# Designing a minibinder for a histidine phosphatase family protein

The target is a histidine phosphatase family protein from an Alphaproteobacteria bacterium.

Target sequence: MVALYLLRHAKSSWDDPALDDHDRPLNNRGRRAADMIGAEMAKRRLKPDLVLCSTALRARETLDRILPHLGTVDISHERGLYLASRSRIVSRLKHIDDGIGRALVVGHEPGIGATAVALAGPDSDPEACRRMTAKYPTGALAVIDFPDIHWSDLRAGAGILKSFIVPKSLE

Starting binder sequence: DDDDDDDRDRDRDRAEDLAARRDAEDLSDLSDDIEDELDSGGASPGTLARLLYYYLILLANYQNSFSV

Here is the predicted structure of the unmutated complex.
Amino acid sequence: MVALYLLRHAKSSWDDPALDDHDRPLNNRGRRAADMIGAEMAKRRLKPDLVLCSTALRARETLDRILPHLGTVDISHERGLYLASRSRIVSRLKHIDDGIGRALVVGHEPGIGATAVALAGPDSDPEACRRMTAKYPTGALAVIDFPDIHWSDLRAGAGILKSFIVPKSLE
Amino acid sequence: DDDDDDDRDRDRDRAEDLAARRDAEDLSDLSDDIEDELDSGGASPGTLARLLYYYLILLANYQNSFSV
């Protein structure tokens, strides 16, 4: 059994138009939302063994706010996750070491939402699926379990979406 | 299965695809921020105006990218 946590980075700042997209930081609402999502992950005992994080500053800052809630975790900052497509994200997940039971991805829409939708299977929570399919907002977290398979066996519909948590629901 | 051939074609196509994915995410981010500013009773008129400015410019560029 493996578990996947798919987190879209929190709200980013549009205050400095001279910044490259890769270097846009979080805004104040984004920092607060990241803190709330981190606290919620701790409350629900959603502690990854591995984090795969986009190199974008807004993704790295989201992770930095979450990390105090997660304890010790291995982190890989990967350029290939910056604005990654669904295909790229799934390919990366299939190469996670079999010794890793729980992985967190911090990434970007539309790829991260498309990945979550593709992996969620028929035993998923129907209300969570409805909300996730409707909108994958900044700071949203999908919690997907994969019973009785390894990372290399990930395929469309193999997962069970257990929860879809958005910052607005935590206010 | 042969990642080497795919990688060469993907490098050029990925640069063009990356810009489109950046624009799509930026539109999504800006739309969320605009919605939140409106929901909070319009915190700063300057903030809302700047967000709308960027959104409309980016939307126009994004739509033109898919025009024939």

Every structure and every effect on binding described here is a computed estimate, and none has been measured.

1. The starting binder is the first template, the design against which a variant is compared. R10S replaces Arg10, a binder loop residue with no lasting contact with the target. Following R10S, the binder–target complex shows unchanged predicted binding. Ser10 makes no lasting contact either, which probably explains the indifference. Elsewhere, binder Ala24 meets target Pro110, and binder Asp32 reaches target Arg8 and Pro137, without evident benefit. The template stays.

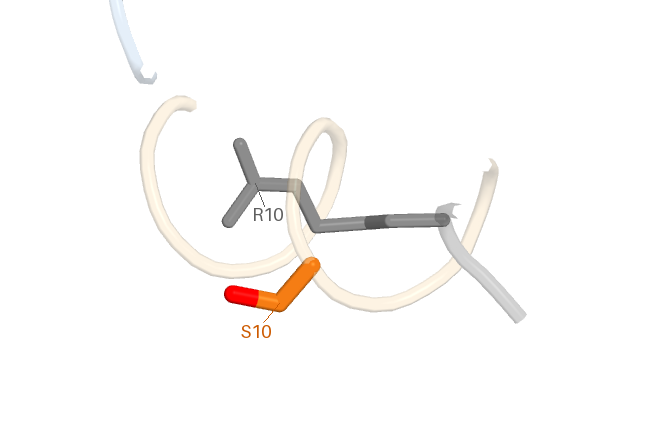
R10S, with the old binder overlaid on the new pose, the old side chain gray and the new one orange; target residues, blue in these close-ups, are too distant to appear. Throughout, dashed lines are the polar contacts of just the one model drawn; some don't hold up in repeat predictions, and the text doesn't count them.

2. E25R reverses a charge in the binder's first helix. Glu25 forms salt bridges with target Arg8 and Arg58, hydrogen-bonds to His9, His108 and the backbone of Glu109, and lies against Leu83. In the model, E25R likely disfavors complex formation. The variant cannot be placed reliably on the target, so its contacts are unknown. A pocket of arginines and hydrogen-bond donors suits a carboxylate, and presumably repels a long, positive side chain. The substitution is dropped.

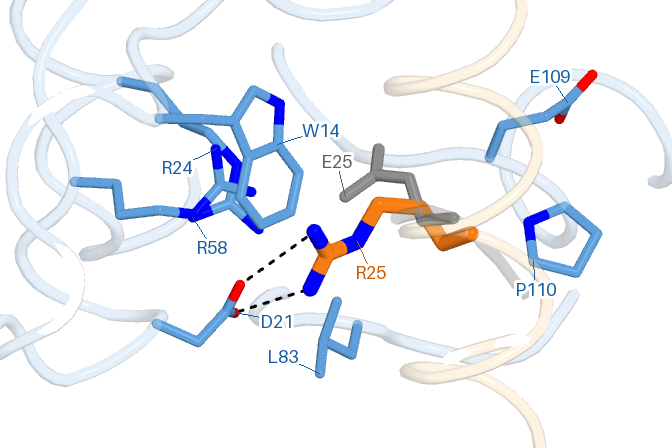
E25R, shown with target residues including Arg24, Arg58, Leu83 and Glu109.

3. D26V+E37M removes two acids from the first helix. Binder Asp26 rests against target Trp14 and pairs with Arg24, but also lies near the like charge of target Asp21. Binder Glu37 pairs with target Arg29. Under D26V+E37M, predicted binding to the target is unaffected. Val26 keeps only the Trp14 contact, and Met37 has no regular partner. Relief of the repulsion may offset the lost salt bridges, although the two substitutions cannot be judged separately. Neither is kept.

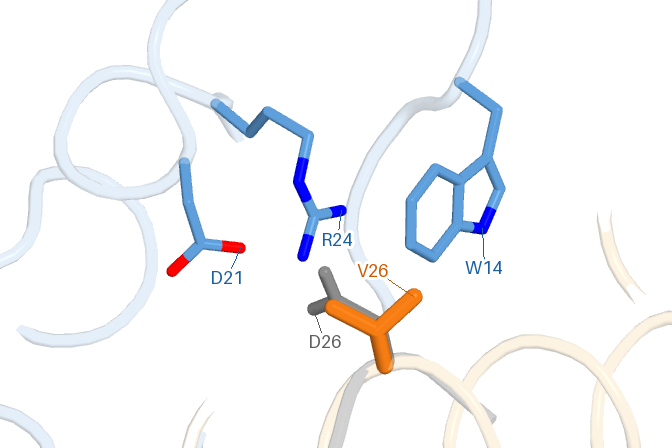
D26V, shown with target Trp14, Asp21 and Arg24.

4. R21K exchanges one positive side chain for another in the first helix. Binder Arg21 lies against target Leu83 and hydrogen-bonds to its backbone. What R21K produces, where the target is concerned, is weaker predicted binding. No dependable pose emerges for the variant. Since the charge is preserved, the likely loss is arginine's flat guanidinium group, whose reach and hydrogen-bonding geometry lysine cannot copy. The template retains Arg21.

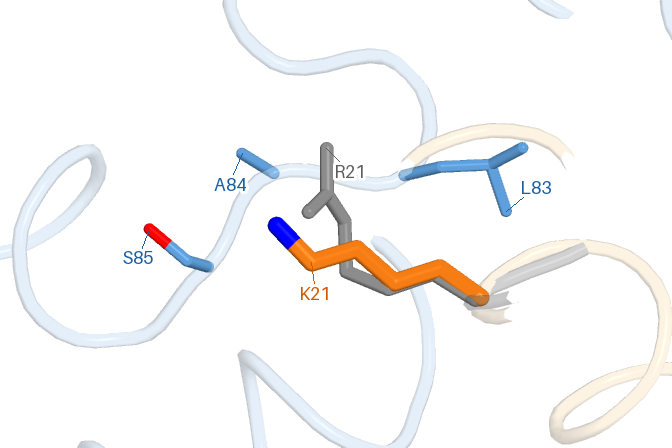
R21K, shown with target Leu83, Ala84 and Ser85.

5. R21H+R22H alters the same binder arginine, with its bond to the target's Leu83 backbone, together with its neighbor Arg22, which touches target Asp21 and Leu83. Following R21H+R22H, computed binding to the target is reduced. The binder's position is again uncertain. Histidine is shorter and mostly uncharged, so it may fail to reach the partners of either arginine, but this trial does not show which loss matters more. Both substitutions are discarded.

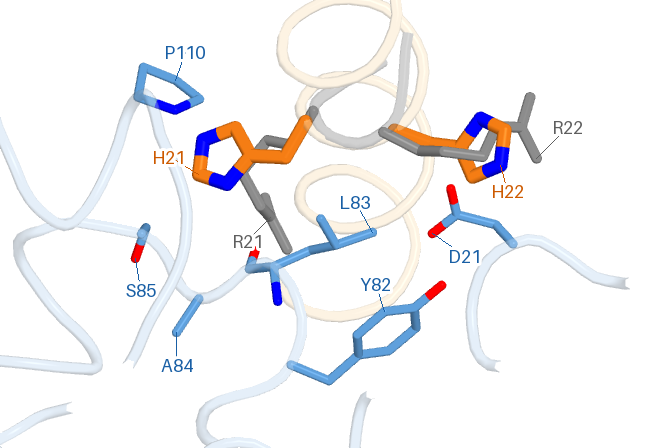
R21H+R22H, shown with target residues including Asp21, Leu83, Ser85 and Pro110.

6. R50W lies in the binder's second helix, where Arg50 forms a salt bridge with target Asp15. For the R50W variant, we'd expect binding to be on par with the template's. Trp50 gives up the salt bridge and leans on target Trp14 instead. An aromatic contact seems to be worth about as much as the ion pair it replaces. Arg50 stays.

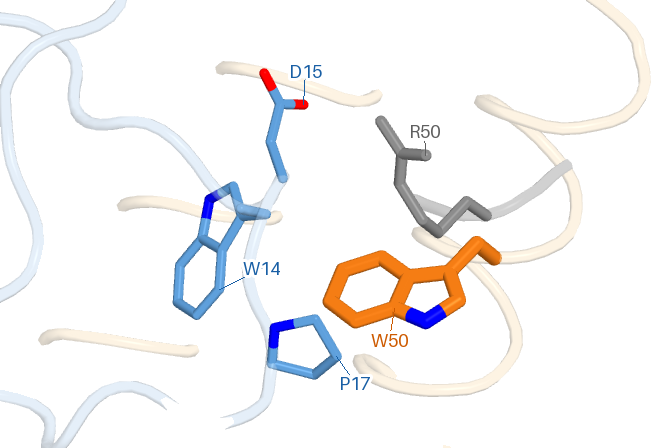
R50W, shown with target Trp14, Asp15 and Pro17.

7. L18I moves the branch point of a first-helix side chain, binder Leu18, that touches target Leu83. Following L18I, the modelled complex shows unchanged binding. Ile18 still touches Leu83, suggesting that either hydrophobic shape serves. Binder Arg21 gains contact with target Ala84, Ser85 and Pro110, while the salt bridges from binder Glu37 to target Arg29 and from binder Asp39 to target Lys168 disappear. The template is not altered.

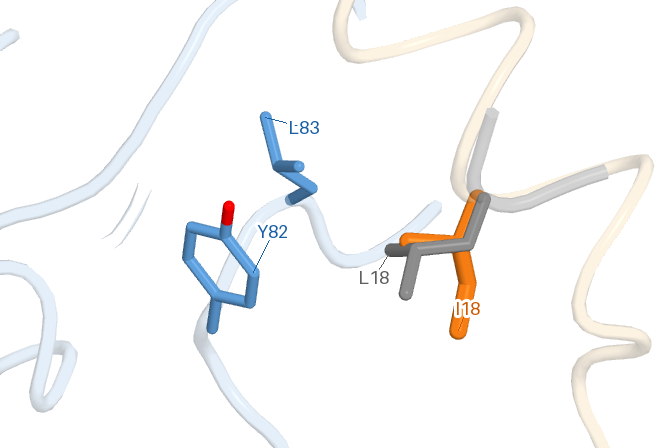
L18I, shown with target Tyr82 and Leu83.

8. D26N turns an acid into an amide of nearly the same shape. Binder Asp26, as before, touches target Trp14, pairs with Arg24 and sits close to the negative Asp21. According to the prediction, D26N likely favors complex formation. Asn26 stays against Trp14 and hydrogen-bonds to target Arg24, and binder Tyr54 now reaches target Pro17. The amide plausibly removes the repulsion while preserving a polar link. Valine in trial 3 also removes the charge, but cannot make that link and comes with a second substitution. D26N enters the template.

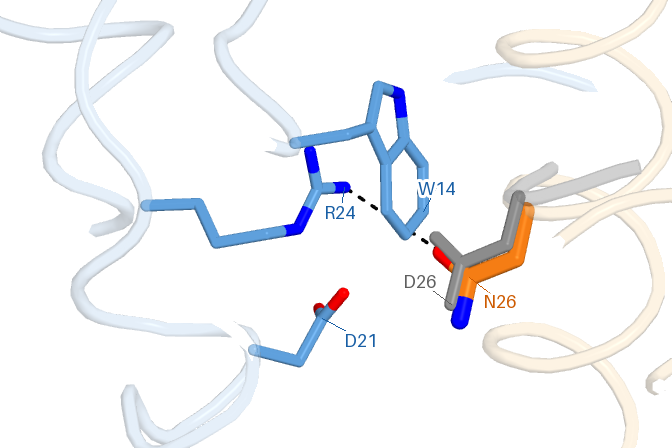
D26N, shown with target Trp14, Asp21 and Arg24.

9. D33Q replaces an acid farther along the first helix, where binder Asp33 forms a salt bridge with target Lys11. Under D33Q, binding to the target is predicted to be better. Gln33 lies along Lys11 and hydrogen-bonds to target Asn27 and the backbone of Ser12. Glutamine is longer than aspartate and can donate as well as accept hydrogen bonds, which appears to suit this target loop better than a simple charge pair. D33Q joins D26N in the template.

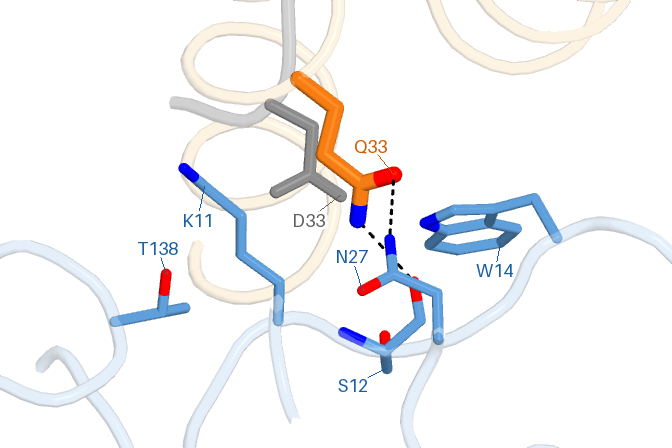
D33Q, shown with target Lys11, Ser12, Trp14, Asn27 and Thr138.

10. L30Y+L58M changes one binder leucine in each helix, both in contact with target Trp14. What L30Y+L58M produces, where the target is concerned, is much weaker predicted binding. Tyr30 and Met58 still touch Trp14, but binder Gln33 loses its hold on target Lys11 and Ser12, and binder Arg50 loses its salt bridge to target Asp15. New contacts from binder Asp29 to target Trp14 and Arg24 do not compensate. The new side chains may fit poorly around the tryptophan and disturb the loop that carries it, though neither can be blamed alone. Both leucines stay.

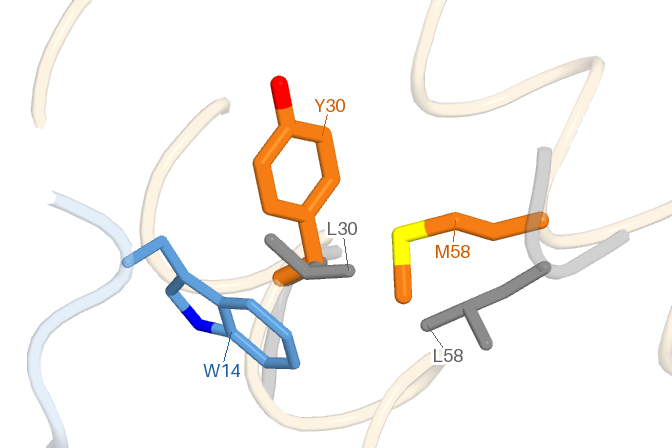
L30Y+L58M, shown with target Trp14.

11. A24L+D32E lengthens two side chains in the first helix. Binder Ala24 only grazes target Pro110, and binder Asp32 pairs with target Lys135. Following A24L+D32E, predicted binding to the target is enhanced. Leu24 now sits against Pro110. Glu32 forms salt bridges with both Arg8 and Lys135 of the target, contacts Pro137, and hydrogen-bonds to the side chain and backbone of Thr138, while binder Glu35 loses its link to Lys135. Extra reach seems useful, but the credit cannot be divided between the positions. Both substitutions are carried forward.

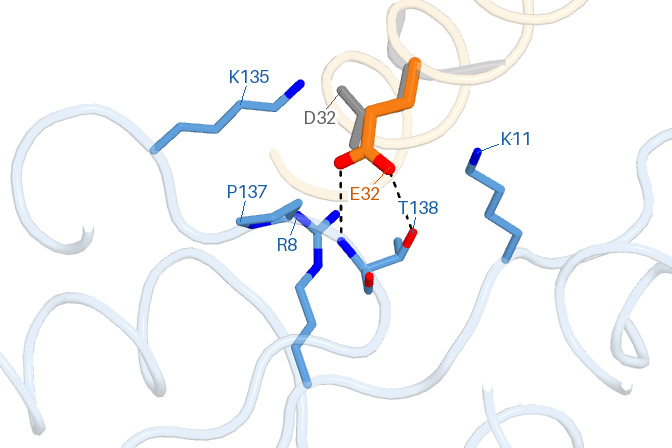
D32E, shown with target Arg8, Lys11, Lys135, Pro137 and Thr138.

12. R21K is now applied to the current template, in which binder Arg21 hydrogen-bonds to the backbone of target Leu83 and lies against Ser85 and Pro110. For the R21K variant, we'd expect binding to be weaker than the template's. This time the pose can be read: Lys21 keeps the Ser85 and Pro110 contacts but lacks the backbone hydrogen bond. That supports the inference from trial 4 that arginine's geometry matters beyond its charge. Arg21 is retained.

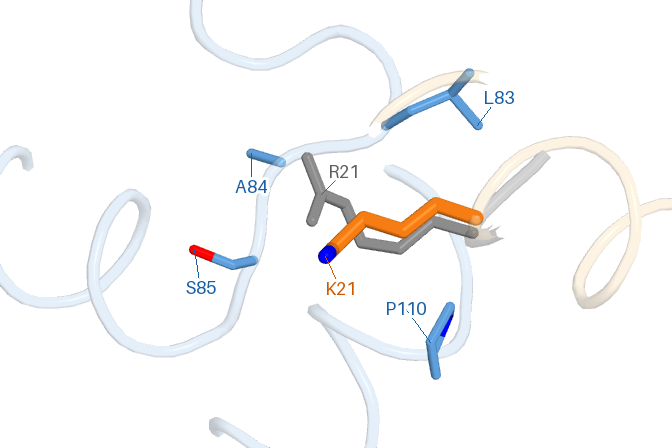
R21K, shown with target Leu83, Ala84, Ser85 and Pro110.

13. Y54F removes the hydroxyl from binder Tyr54, a second-helix residue that touches target Trp14 and Pro17. In the model, following Y54F, the complex shows unchanged binding. Phe54 keeps both contacts, so the ring probably does the work and the hydroxyl adds little. The template keeps its tyrosine.

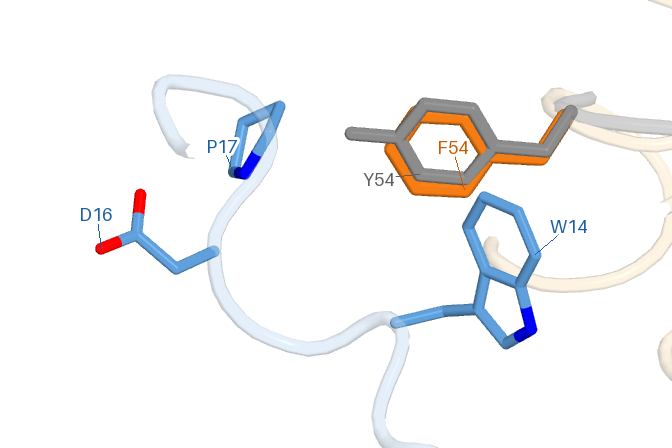
Y54F, shown with target Trp14, Asp16 and Pro17.

14. A15Q puts a longer, polar side chain in the first helix, where binder Ala15 has no persistent target contact. By prediction, A15Q likely leaves complex formation unaffected. Gln15 finds no partner either, presumably because the target is out of reach. It is not adopted.

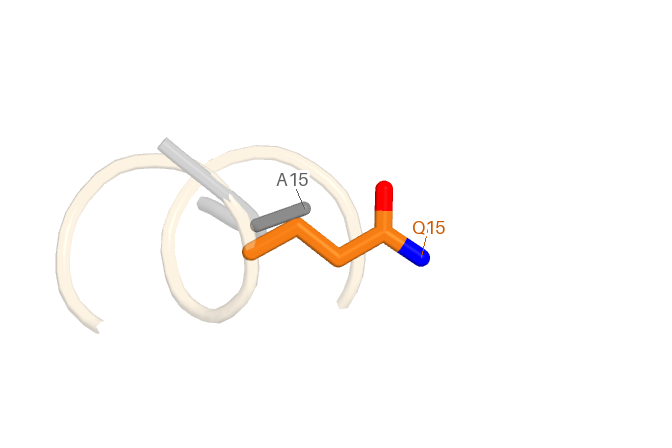
A15Q, with no target residue near enough to be drawn.

15. D4Q+D7T+R10H alters the binder's N-terminal loop. Asp4 and Arg10 have no lasting target contacts, while the backbone of Asp7 hydrogen-bonds to target Ser87. Under D4Q+D7T+R10H, computed binding to the target is unaffected. None of the new residues holds a contact, so the bond to Ser87 appears dispensable. The template stays.

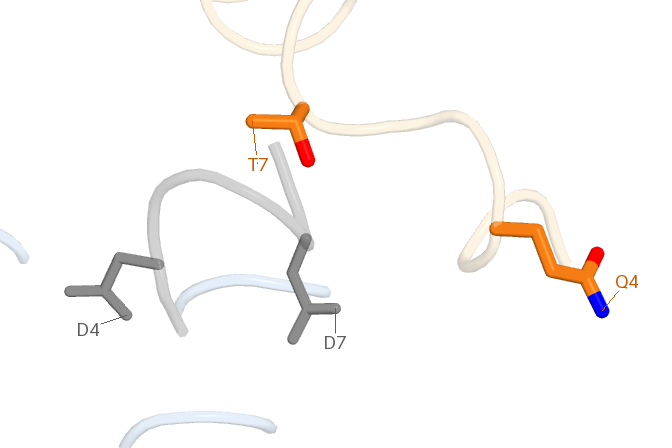
D4Q and D7T, with the old binder overlaid on the new pose and no target residue near enough to be drawn.

16. D11E lengthens binder Asp11, a residue in the same loop that hydrogen-bonds to target Ser85. What D11E produces, where the target is concerned, is unaltered predicted binding. Glu11 loses that bond, and binder Glu32 loses its salt bridge to target Lys135. The contacts do not explain why these losses carry no apparent cost. Asp11 is kept.

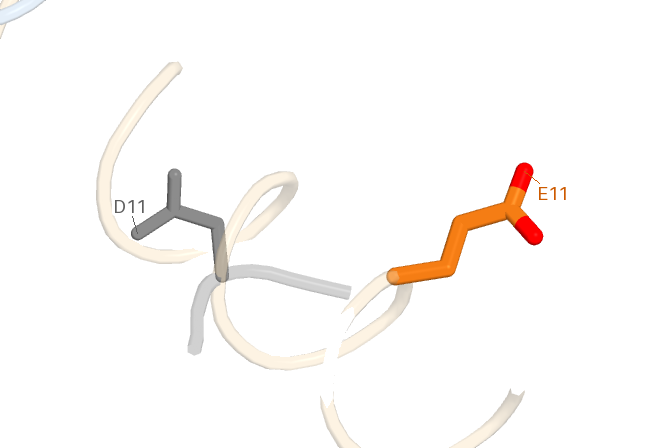
D11E, with the old binder overlaid on the new pose and no target residue near enough to be drawn.

17. D2S+R21M+L30M spans the loop and first helix. Binder Asp2 has no lasting contact, Arg21 bonds to the target's Leu83 backbone and touches Ser85 and Pro110, and Leu30 rests against target Trp14. Following D2S+R21M+L30M, modelled binding to the target is reduced. Ser2 remains free and Met30 stays on Trp14. Met21 keeps the Ser85 and Pro110 contacts but cannot donate the hydrogen bond, and binder Asp29 loses contact with target Ser12 and Thr138. The missing bond at position 21 fits the lysine result, although the other substitutions may contribute. All three are dropped.

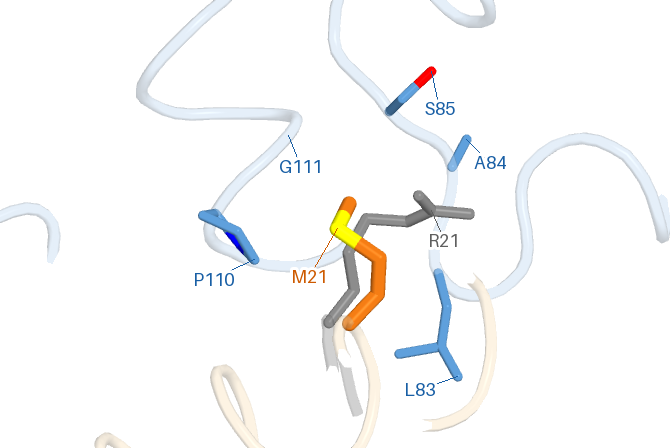
R21M, shown with target Leu83, Ala84, Ser85, Pro110 and Gly111.

18. E25D+Y54F+Q63L involves both helices. Binder Glu25 pairs with target Arg58, hydrogen-bonds to His9, His108 and the Glu109 backbone, and links to Arg8 through its own backbone. Binder Tyr54 touches target Trp14 and Pro17, while Gln63 has no regular partner. For the E25D+Y54F+Q63L variant, we'd expect binding to be stronger than the template's. Asp25 keeps the glutamate's interactions, adds a salt bridge to target Arg8 and fits against Leu83 and Glu109. Binder Glu32 also reaches target Lys11. Phe54 behaves as in trial 13, where it makes no predicted difference alone, and Leu63 stays clear of the target. A better fit of the shorter acid is thus the most plausible cause, though E25D is not tested alone. All three enter the template.

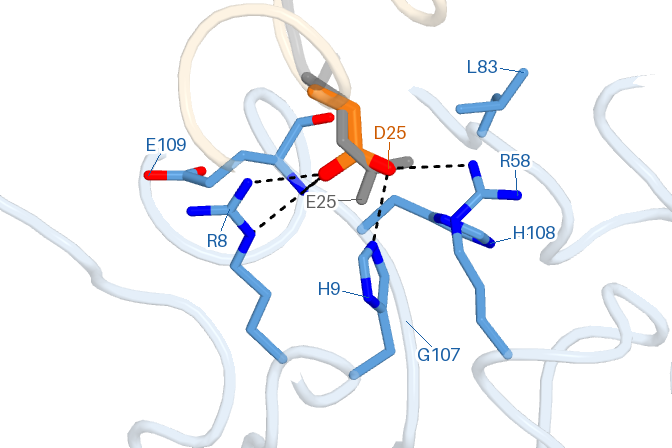
E25D, shown with target residues including Arg8, His9, Arg58, His108 and Glu109.

19. A49G removes a methyl group from the second helix, where binder Ala49 has no persistent target contact. Following A49G, the complex shows unchanged predicted binding. Gly49 makes no contact either, and glycine's tendency to loosen helices has no evident effect here. Ala49 stays.

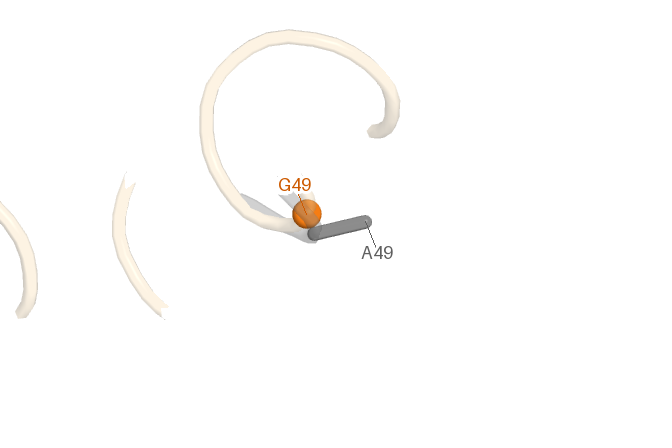
A49G, with no target residue near enough to be drawn.

The best design is the template from trial 18, carrying A24L+E25D+D26N+D32E+D33Q+Y54F+Q63L. Its predicted binding is far better than the starting binder's, and its interface is modelled with confidence.

Final binder sequence: DDDDDDDRDRDRDRAEDLAARRDLDNLSDLSEQIEDELDSGGASPGTLARLLYFYLILLANYLNSFSV

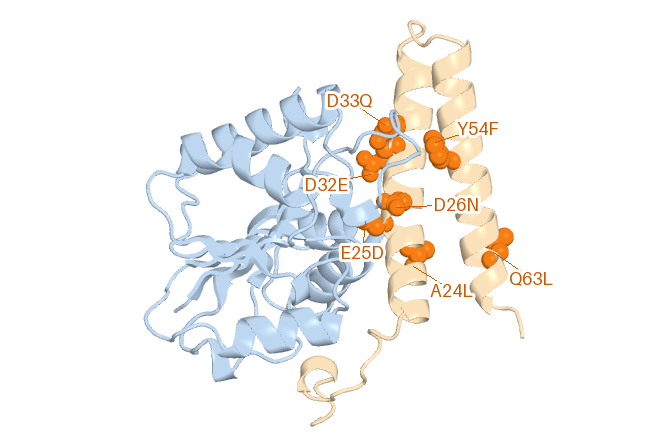
The whole final complex, with the target pale blue, the binder pale orange and the side chains that differ from the start shown as orange spheres.

For this target, the predictions favor a first helix that presents an acid at binder position 25 to the pocket of target Arg8, His9, Arg58 and His108. The best design uses aspartate there, and pairs a glutamate at 32, reaching target Arg8, Lys135 and Thr138, with a leucine at 24 against target Pro110. Binder position 21 favors arginine, apparently for its hydrogen bond to the target's Leu83 backbone. Amides are preferred to aspartate at two binder positions: asparagine at 26, beside target Asp21 and Arg24, and glutamine at 33, beside target Lys11, Ser12 and Asn27.

The predictions also favor a hydrophobic cradle for target Trp14, made of binder leucines at 30, 51 and 58 and either aromatic ring, tyrosine or phenylalanine, at 54. Binder positions 18 and 50 tolerate the alternatives tried, as do 15, 49 and much of the N-terminal loop. The changes to avoid, on these predictions, are a positive charge at 25, a negative charge at 26, loss of the arginine at 21, and reshaping positions 30 and 58 together.